How does a small protein grip a surface that is both oily and charged? The site on this target, a cyclophilin-like domain-containing protein from Bacilli, mixes methionine and aromatic rings with acidic, basic and other polar side chains. A binder must cover it without stranding polar groups away from water.

Target sequence, possibly one domain of the full protein: MSKILLTVNGETFRATLESNHAVEAFLNRLPIVIKMNEMNGNEKYYDFSEGFPTESERVDRVKSGELMLFGSNTLVLFYKNFSTAYTYTRLGALDNLSNLAKVLGRKDVSVKIEQE

Starting minibinder, 78 residues: GIVRVRIKHKPDEVAEYEVKKKVYRYIKNLGYEKDDYRIERDGNSLILIISEEMYNELKEKLEKLPDKFPEVLEVEVL

Co-folded model of the target and the binder:
């Protein structure tokens, strides 16, 4: 399973990724620096211009620290736990969540993503 | 008082998600926070539940959603 680093507001989080075609495509786009948009106090998202292979599934509940793909091109980082009826392609999850919500804050945020 | 606004969207979750992005952005741009409103799902509609004051600030933008975004089919005050 591949590892990546997300650096945001001076803090670095390691994530462990799934083994699927969407993850393979995502890794091929790294390293990147993206401006993720805040939504609903629950998540940050970024719309890529090119789509990914998808394996959308019901997840029912999302957990803080999970990385998912919504639709074909929207990367989502969740920082709250909540129930959802949406389907997602699972990409991975952060290994350590200490202070994630505080580090991300309530505004749009710049995130550097790279392979470890 | 309370105003309920129905925002009808195309019948797929991608369309719904795109509409949520627009609505949350409008609300945030006016400086409102999550305790100031509720958004509920009702079939192929989002129901925005807000104060009259908040509605008056959002009215023009909400009414123009169907003209601006193909995902939005209509907007109706309930």
């Amino acid at each position: 399973m591949s590892k990546i680093l997300l650096t945001v507001n001076g803090e670095t989080f390691r994530a462990t990724l799934e083994s699927n075609h969407a993850v393979e495509a995502f890794l091929n786009r790294l390293p990147i620096v993206i401006k993720m948009n805040e939504m609903n106090g629950n998540e940050k998202y970024y719309d890529f211009s090119e789509g990914f292979p998808t394996e959308s599934e019901r997840v029912d509940r999302v957990k803080s620290g999970e990385l998912m793909l919504f639709g074909s091109n929207t990367l989502v980082l969740f920082y709250k736990n909540f129930s959802t009826a949406y389907t997602y392609t699972r990409l991975g999850a952060l290994d350590n969540l200490s202070n994630l919500a505080k580090v991300l804050g309530r505004k749009d945020v710049s995130v550097k993503i790279e392979q470890e | 008082g309370i105003v309920r606004v129905r925002i009808k969207h195309k019948p797929d979750e991608v369309a719904e998600y795109e509409v949520k992005k627009k609505v949350y952005r409008y609300i945030k741009n006016l400086g409102y926070e999550k305790d100031d409103y509720r958004i509920e799902r009702d079939g192929n509609s989002l129901i925005l539940i807000i104060s009259e004051e908040m509605y008056n600030e959002l009215k023009e933008k909400l009414e123009k959603l169907p003209d601006k975004f193909p995902e939005v089919l209509e907007v109706e005050v309930l």

All structures and outcomes here were predicted by computer, and none was tested experimentally. Each mutant was made from, and compared with, the working design, meaning the best design up to that point.

## Mutant 1

The first change was Y to D at position 17, in the binder's first helix. Y17 lay against target M39, F70 and Y86 and hydrogen-bonded to target E43. The change was predicted to diminish binding sharply. No reliable complex emerged, probably because aspartate removed the ring and brought a negative charge toward E43.

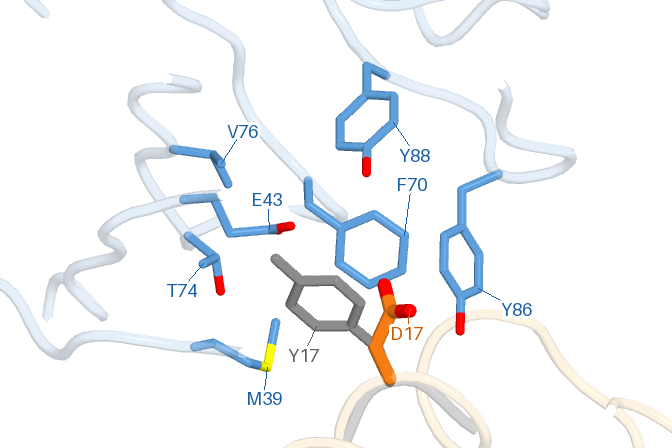
Y to D at position 17, overlaid on the earlier pose, with the old side chain gray, the new orange, and target residues including M39, E43 and F70 blue. Each close-up shows one of several predicted models, with close polar atoms joined by dashes; the text goes by what most predictions agree on, which may be fewer bonds.

## Mutant 2

E to I at position 13 replaced a glutamate that touched target F70 and Y86 and hydrogen-bonded to the backbone and side chain of target T87. This was computed to be highly unfavorable. Isoleucine kept only the Y86 contact, suggesting that an oily group could not replace those bonds.

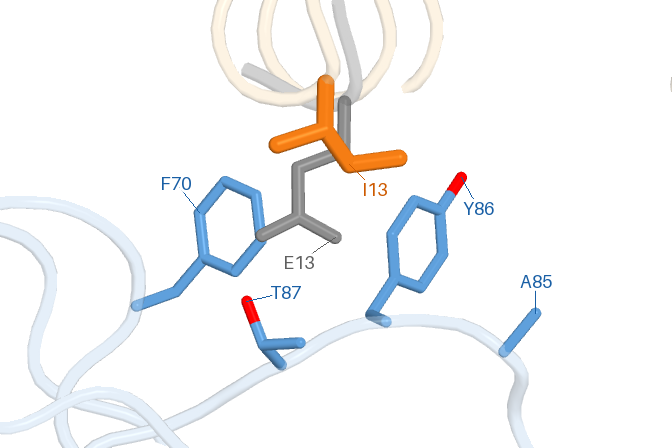
E to I at position 13, beside target F70, Y86 and T87.

## Mutant 3

V to T at position 14 came with K to I at position 20. V14 had rested on target F70, while K20 grazed target M39 and Y86. The mutant was a poorer predicted binder. T14 only brushed F70, and I20 made glancing contacts. Looser packing or the lost charge could have been responsible.

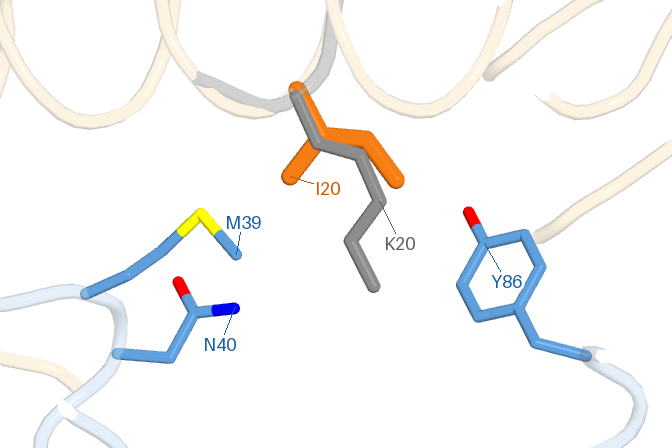
K to I at position 20, near target M39, N40 and Y86.

## Mutant 4

E to S at position 13 and R to D at position 25 altered the partner of target T87 and a salt bridge to target D108. The pair was expected to reduce affinity. S13 lost the T87 bonds, presumably being too short, and D25 found no lasting partner.

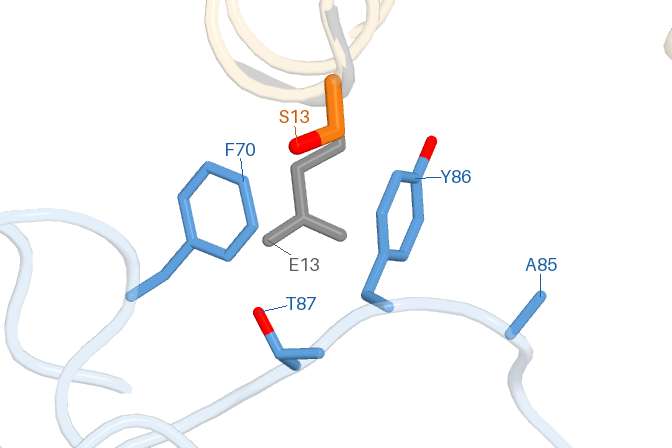
E to S at position 13, with target F70, Y86 and T87.

## Mutant 5

This mutant combined V to A at position 14, K to E at position 21 and E to R at position 33. V14 touched target F70, K21 lay on target Y45 and paired with target D47, and E33 had no stable contact. The set was predicted to be very harmful. The binder's placement became uncertain, perhaps partly because D47 repelled the new glutamate.

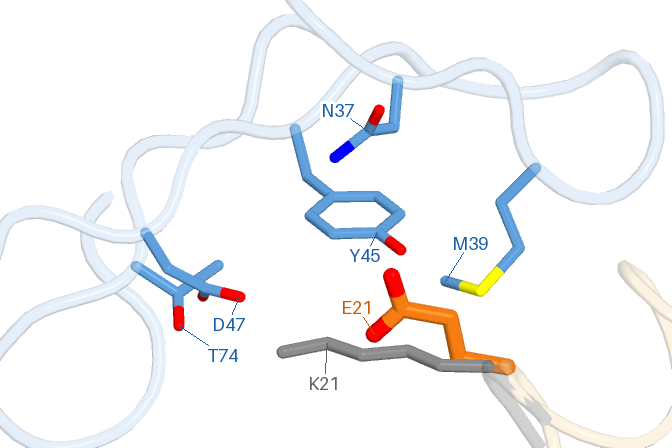
K to E at position 21, overlaid on the earlier pose near target Y45 and D47.

## Mutant 6

K to I at position 21 changed only the lysine that met target Y45 and D47. Predicted binding was greatly diminished, and no dependable pose remained. Since isoleucine added no repelling charge, the lysine's own contacts probably mattered.

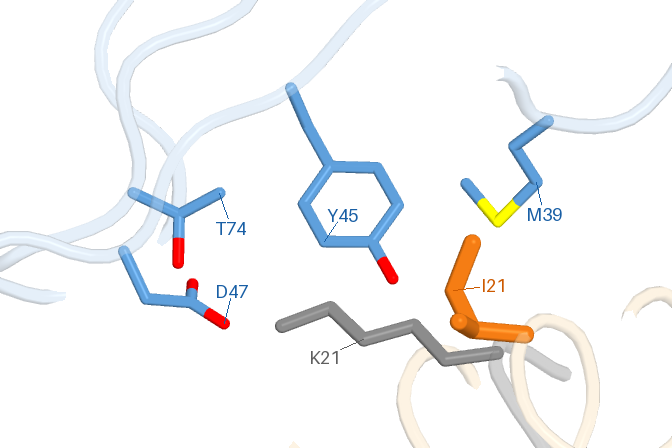
K to I at position 21, overlaid on the earlier pose near target Y45 and D47.

## Mutant 7

Y to I at position 17, K to I at position 20 and R to Y at position 25 came together. The old residues had, respectively, covered the target's oily patch, skimmed it, and paired with target D108. The result was a far poorer predicted binder. It had no clear docking position, plausibly from losing the Y17 ring, though no change was isolated.

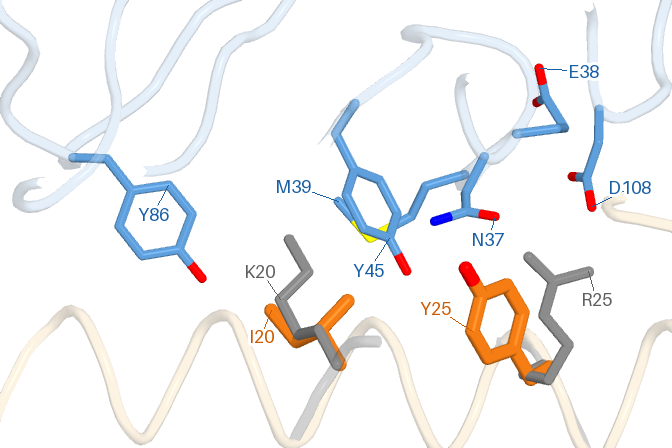
R to Y at position 25 and K to I at position 20, overlaid on the earlier pose near target M39, Y86 and D108.

## Mutant 8

Next came E to A at position 16, K to E at position 21 and Y to T at position 24. E16 had touched target Y86, K21 target Y45 and D47, and Y24 target M39 and N40. Together they were computed to be strongly unfavorable. The complex was unresolved, with the reversed charge and the missing ring both suspects.

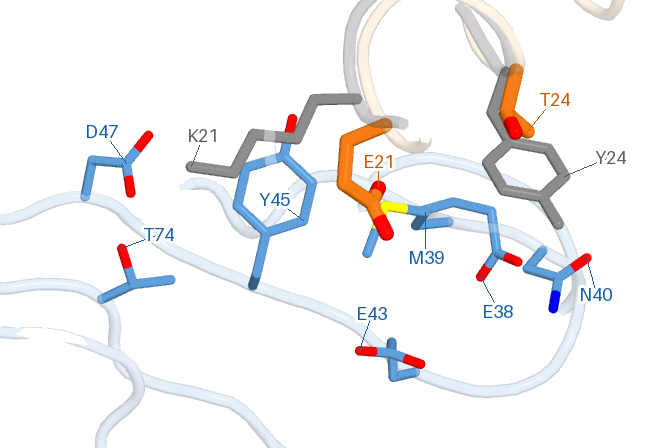
K to E at position 21 and Y to T at position 24, overlaid on the earlier pose near target M39, N40 and D47.

## Mutant 9

E to S at position 13 and K to T at position 20 replaced the partner of target T87 and a light contact with target M39 and Y86. They were expected to reduce affinity severely. Unlike mutant 4, which shared the serine, this one had no trustworthy pose, hinting that K20 did more than its contacts implied.

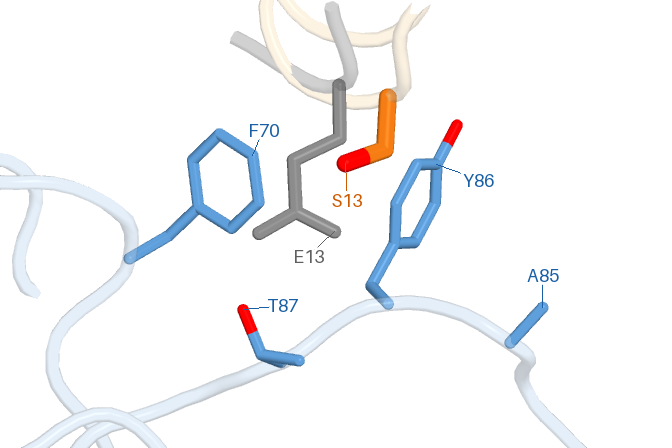
E to S at position 13, alongside target F70, Y86 and T87.

## Mutant 10

E to V at position 16 and Y to R at position 24 joined E to K at position 33. E16 had met target Y86 and Y24 target M39 and N40, while E33 lacked a regular partner. The trio was predicted to be very harmful. No convincing complex formed, possibly because arginine covered M39 less well than a ring.

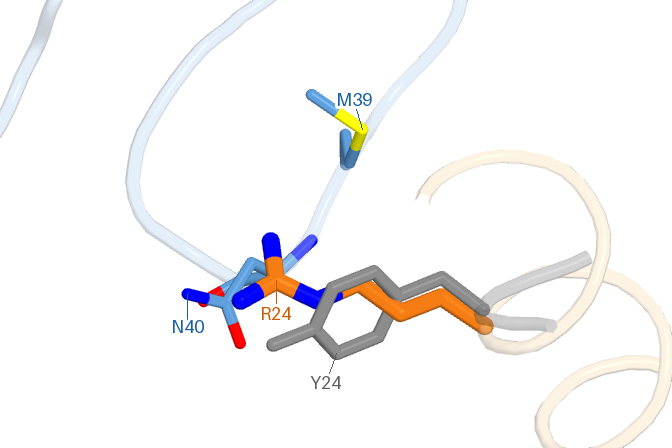
Y to R at position 24, overlaid on the earlier pose near target M39 and N40.

## Mutant 11

K to N at position 21 and R to M at position 25 exchanged the residues paired with target D47 and D108. This was a much poorer predicted binder. It could not be placed reliably, and mutant 6 suggested that losing K21 might suffice to explain that.

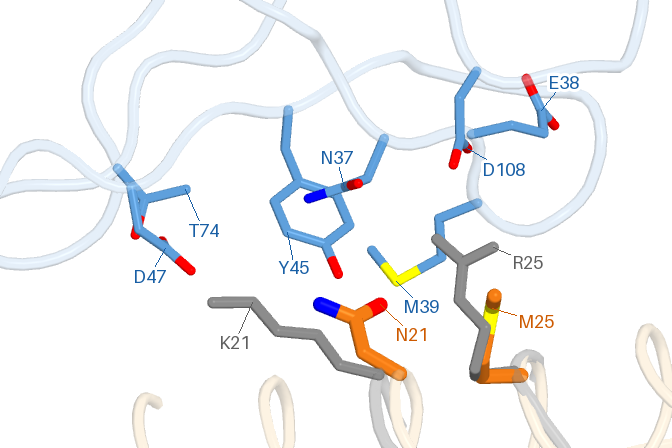
K to N at position 21 and R to M at position 25, overlaid on the earlier pose near target Y45, D47 and D108.

## Mutant 12

Y to E at position 17 replaced the ring contacting target M39, E43, F70 and Y86. The change was computed to be deeply unfavorable. As with aspartate, no credible pose remained, so an acid of either length seemed ill-suited to oily surroundings beside E43.

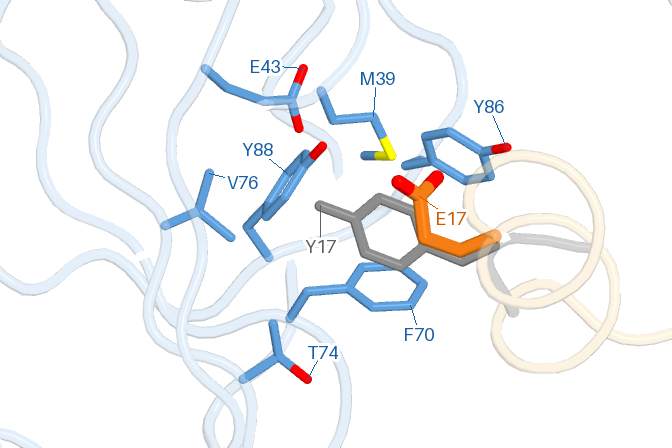
Y to E at position 17, overlaid on the earlier pose near target M39, E43 and F70.

## Mutant 13

R to N at position 25 changed only the arginine paired with target D108. It was predicted to boost binding, and the mutant became the working design. N25 brushed target Y45, while binder K28 gained a hydrogen bond to the backbone of target E38. The shorter, neutral side chain may have made room for that lysine.

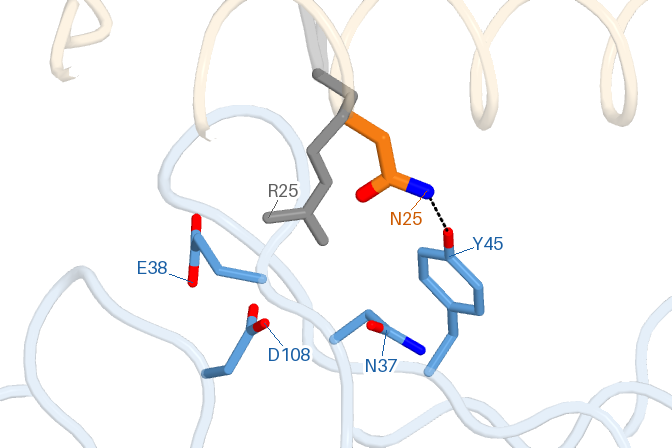
R to N at position 25, with target E38, Y45 and D108.

## Mutant 14

E to F at position 16 and Y to S at position 24 altered contacts with target Y86 and with target M39 and N40, respectively. The pair was expected to reduce affinity drastically. As in every mutant lacking Y24, the pose was uncertain, implicating that ring, although it was never changed alone.

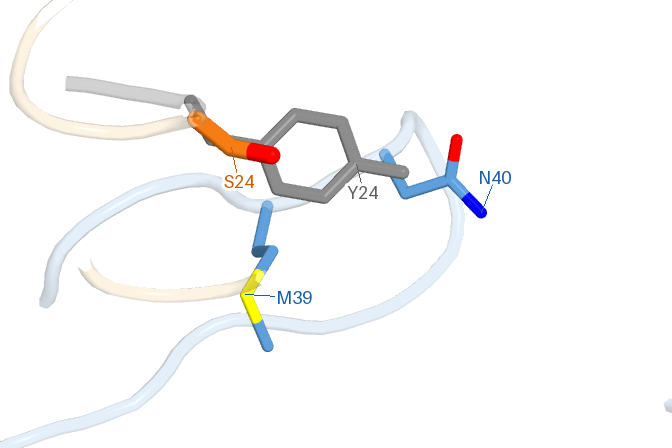
Y to S at position 24, overlaid on the earlier pose near target M39 and N40.

## Mutant 15

Two loop changes, D to E at position 36 and Y to P at position 37, accompanied E to K at position 53 in the second helix. None of the old residues consistently touched the target. The combination was predicted to be helpful and was carried forward. E36 rested against target R106, P37 grazed target N40 and R106, and binder K20 and K21 settled onto target M39. A reshaped loop may have improved the fit, but no single change could be credited.

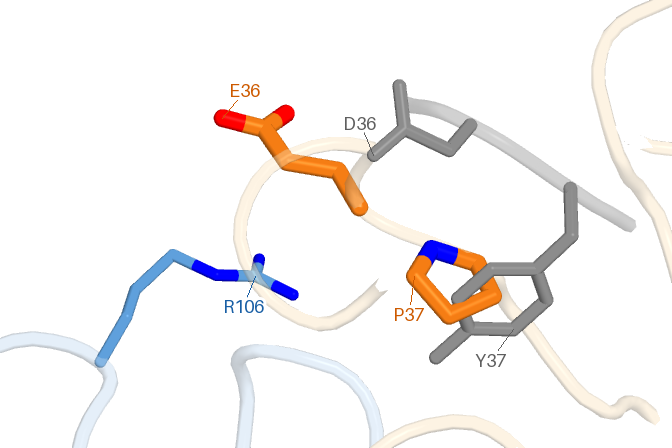
D to E at position 36 and Y to P at position 37, near target R106.

## Mutant 16

Y to F at position 17 was paired with I to E at position 39. Y17 had bonded to target E43 amid M39, F70 and Y86, and the backbone of I39 to target N40. The changes were computed to be unfavorable. F17 kept M39 and F70 but lost E43 and Y86, while binder E39 made no lasting contact. Either the missing hydroxyl or the lost strand contact could explain the result.

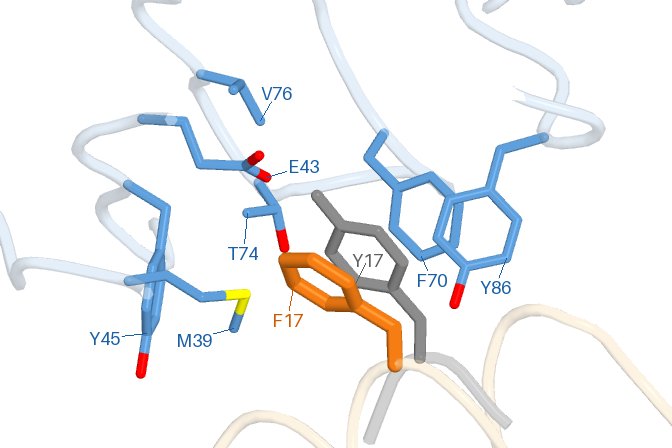
Y to F at position 17, among target M39, E43, F70 and Y86.

## Mutant 17

E to S at position 16 and E to D at position 36 shortened residues touching target Y86 and R106, respectively. This better predicted binder became the working design. S16 preserved the packing and hydrogen bond with Y86, the restored D36 formed a salt bridge with R106, and binder K20 gained one with target E43. Improved charge pairing was a likely reason, though the two changes were not separated.

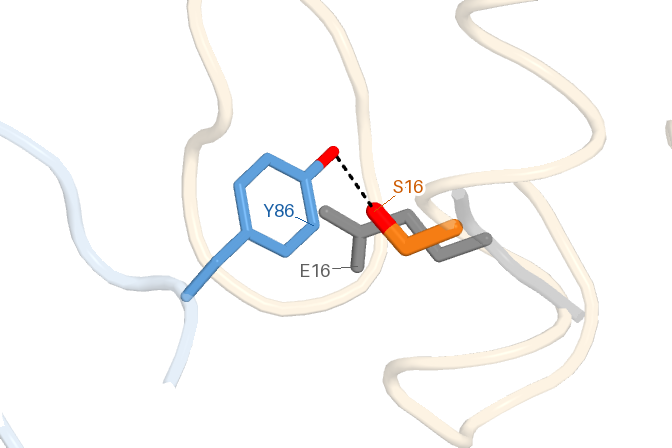
E to S at position 16, beside target Y86.

## Mutant 18

K to R at position 20, K to I at position 21 and I to R at position 39 were combined. The lysines had paired with target E43 and D47, and the I39 backbone had bonded to target N40. The set was predicted to diminish binding greatly. No reliable pose remained, echoing mutant 6 and pointing to the loss of K21 as one likely cause.

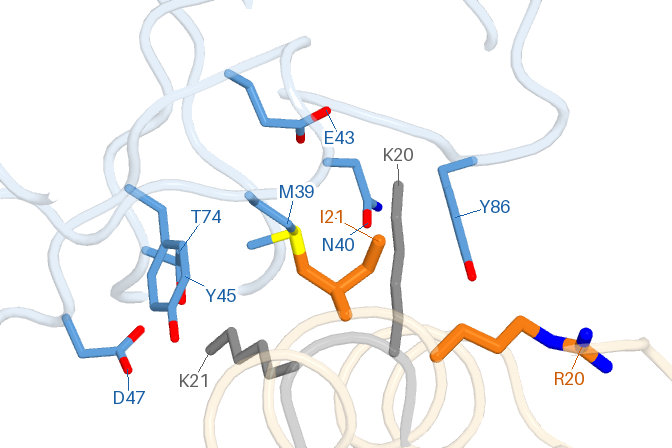
K to R at position 20 and K to I at position 21, near target E43, Y45 and D47.

## The design and its interface

The best design was mutant 17, a far better predicted binder than the start. It carried E to S at position 16, R to N at position 25, Y to P at position 37 and E to K at position 53.

Final sequence: GIVRVRIKHKPDEVASYEVKKKVYNYIKNLGYEKDDPRIERDGNSLILIISEKMYNELKEKLEKLPDKFPEVLEVEVL

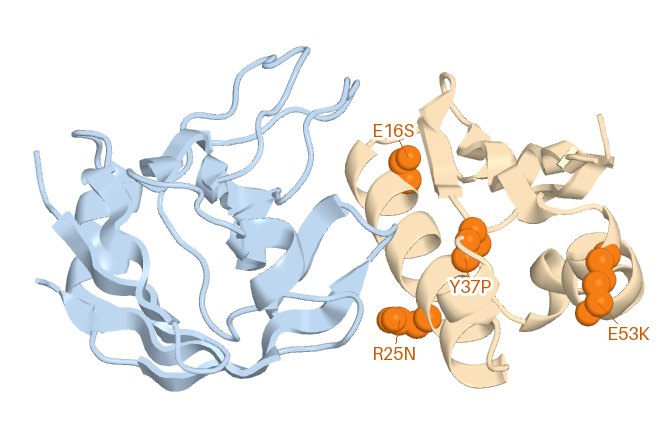
The final complex, with the target pale blue, the binder pale orange and side chains that differ from the start as orange spheres.

The predictions favored a helix with tyrosine at position 17, covering target M39, F70 and Y86 while bonding to E43. Around it, they favored glutamate at 13 to bond with target T87 and lysine at 21 to span target Y45 and D47. Combined changes gave less direct support to lysine at 20, near target E43, and tyrosine at 24, over target M39 and N40.

At the edges, small polar residues suited positions 16 and 25. In the final model, binder K28 and D36 paired with target D108 and R106, and binder R38, I39 and R41 added hydrogen bonds to target N40 and A85. The predictions argued against acids at 17, isoleucine in place of the polar contacts at 13 or 21, and combinations that gave up the ring at 24.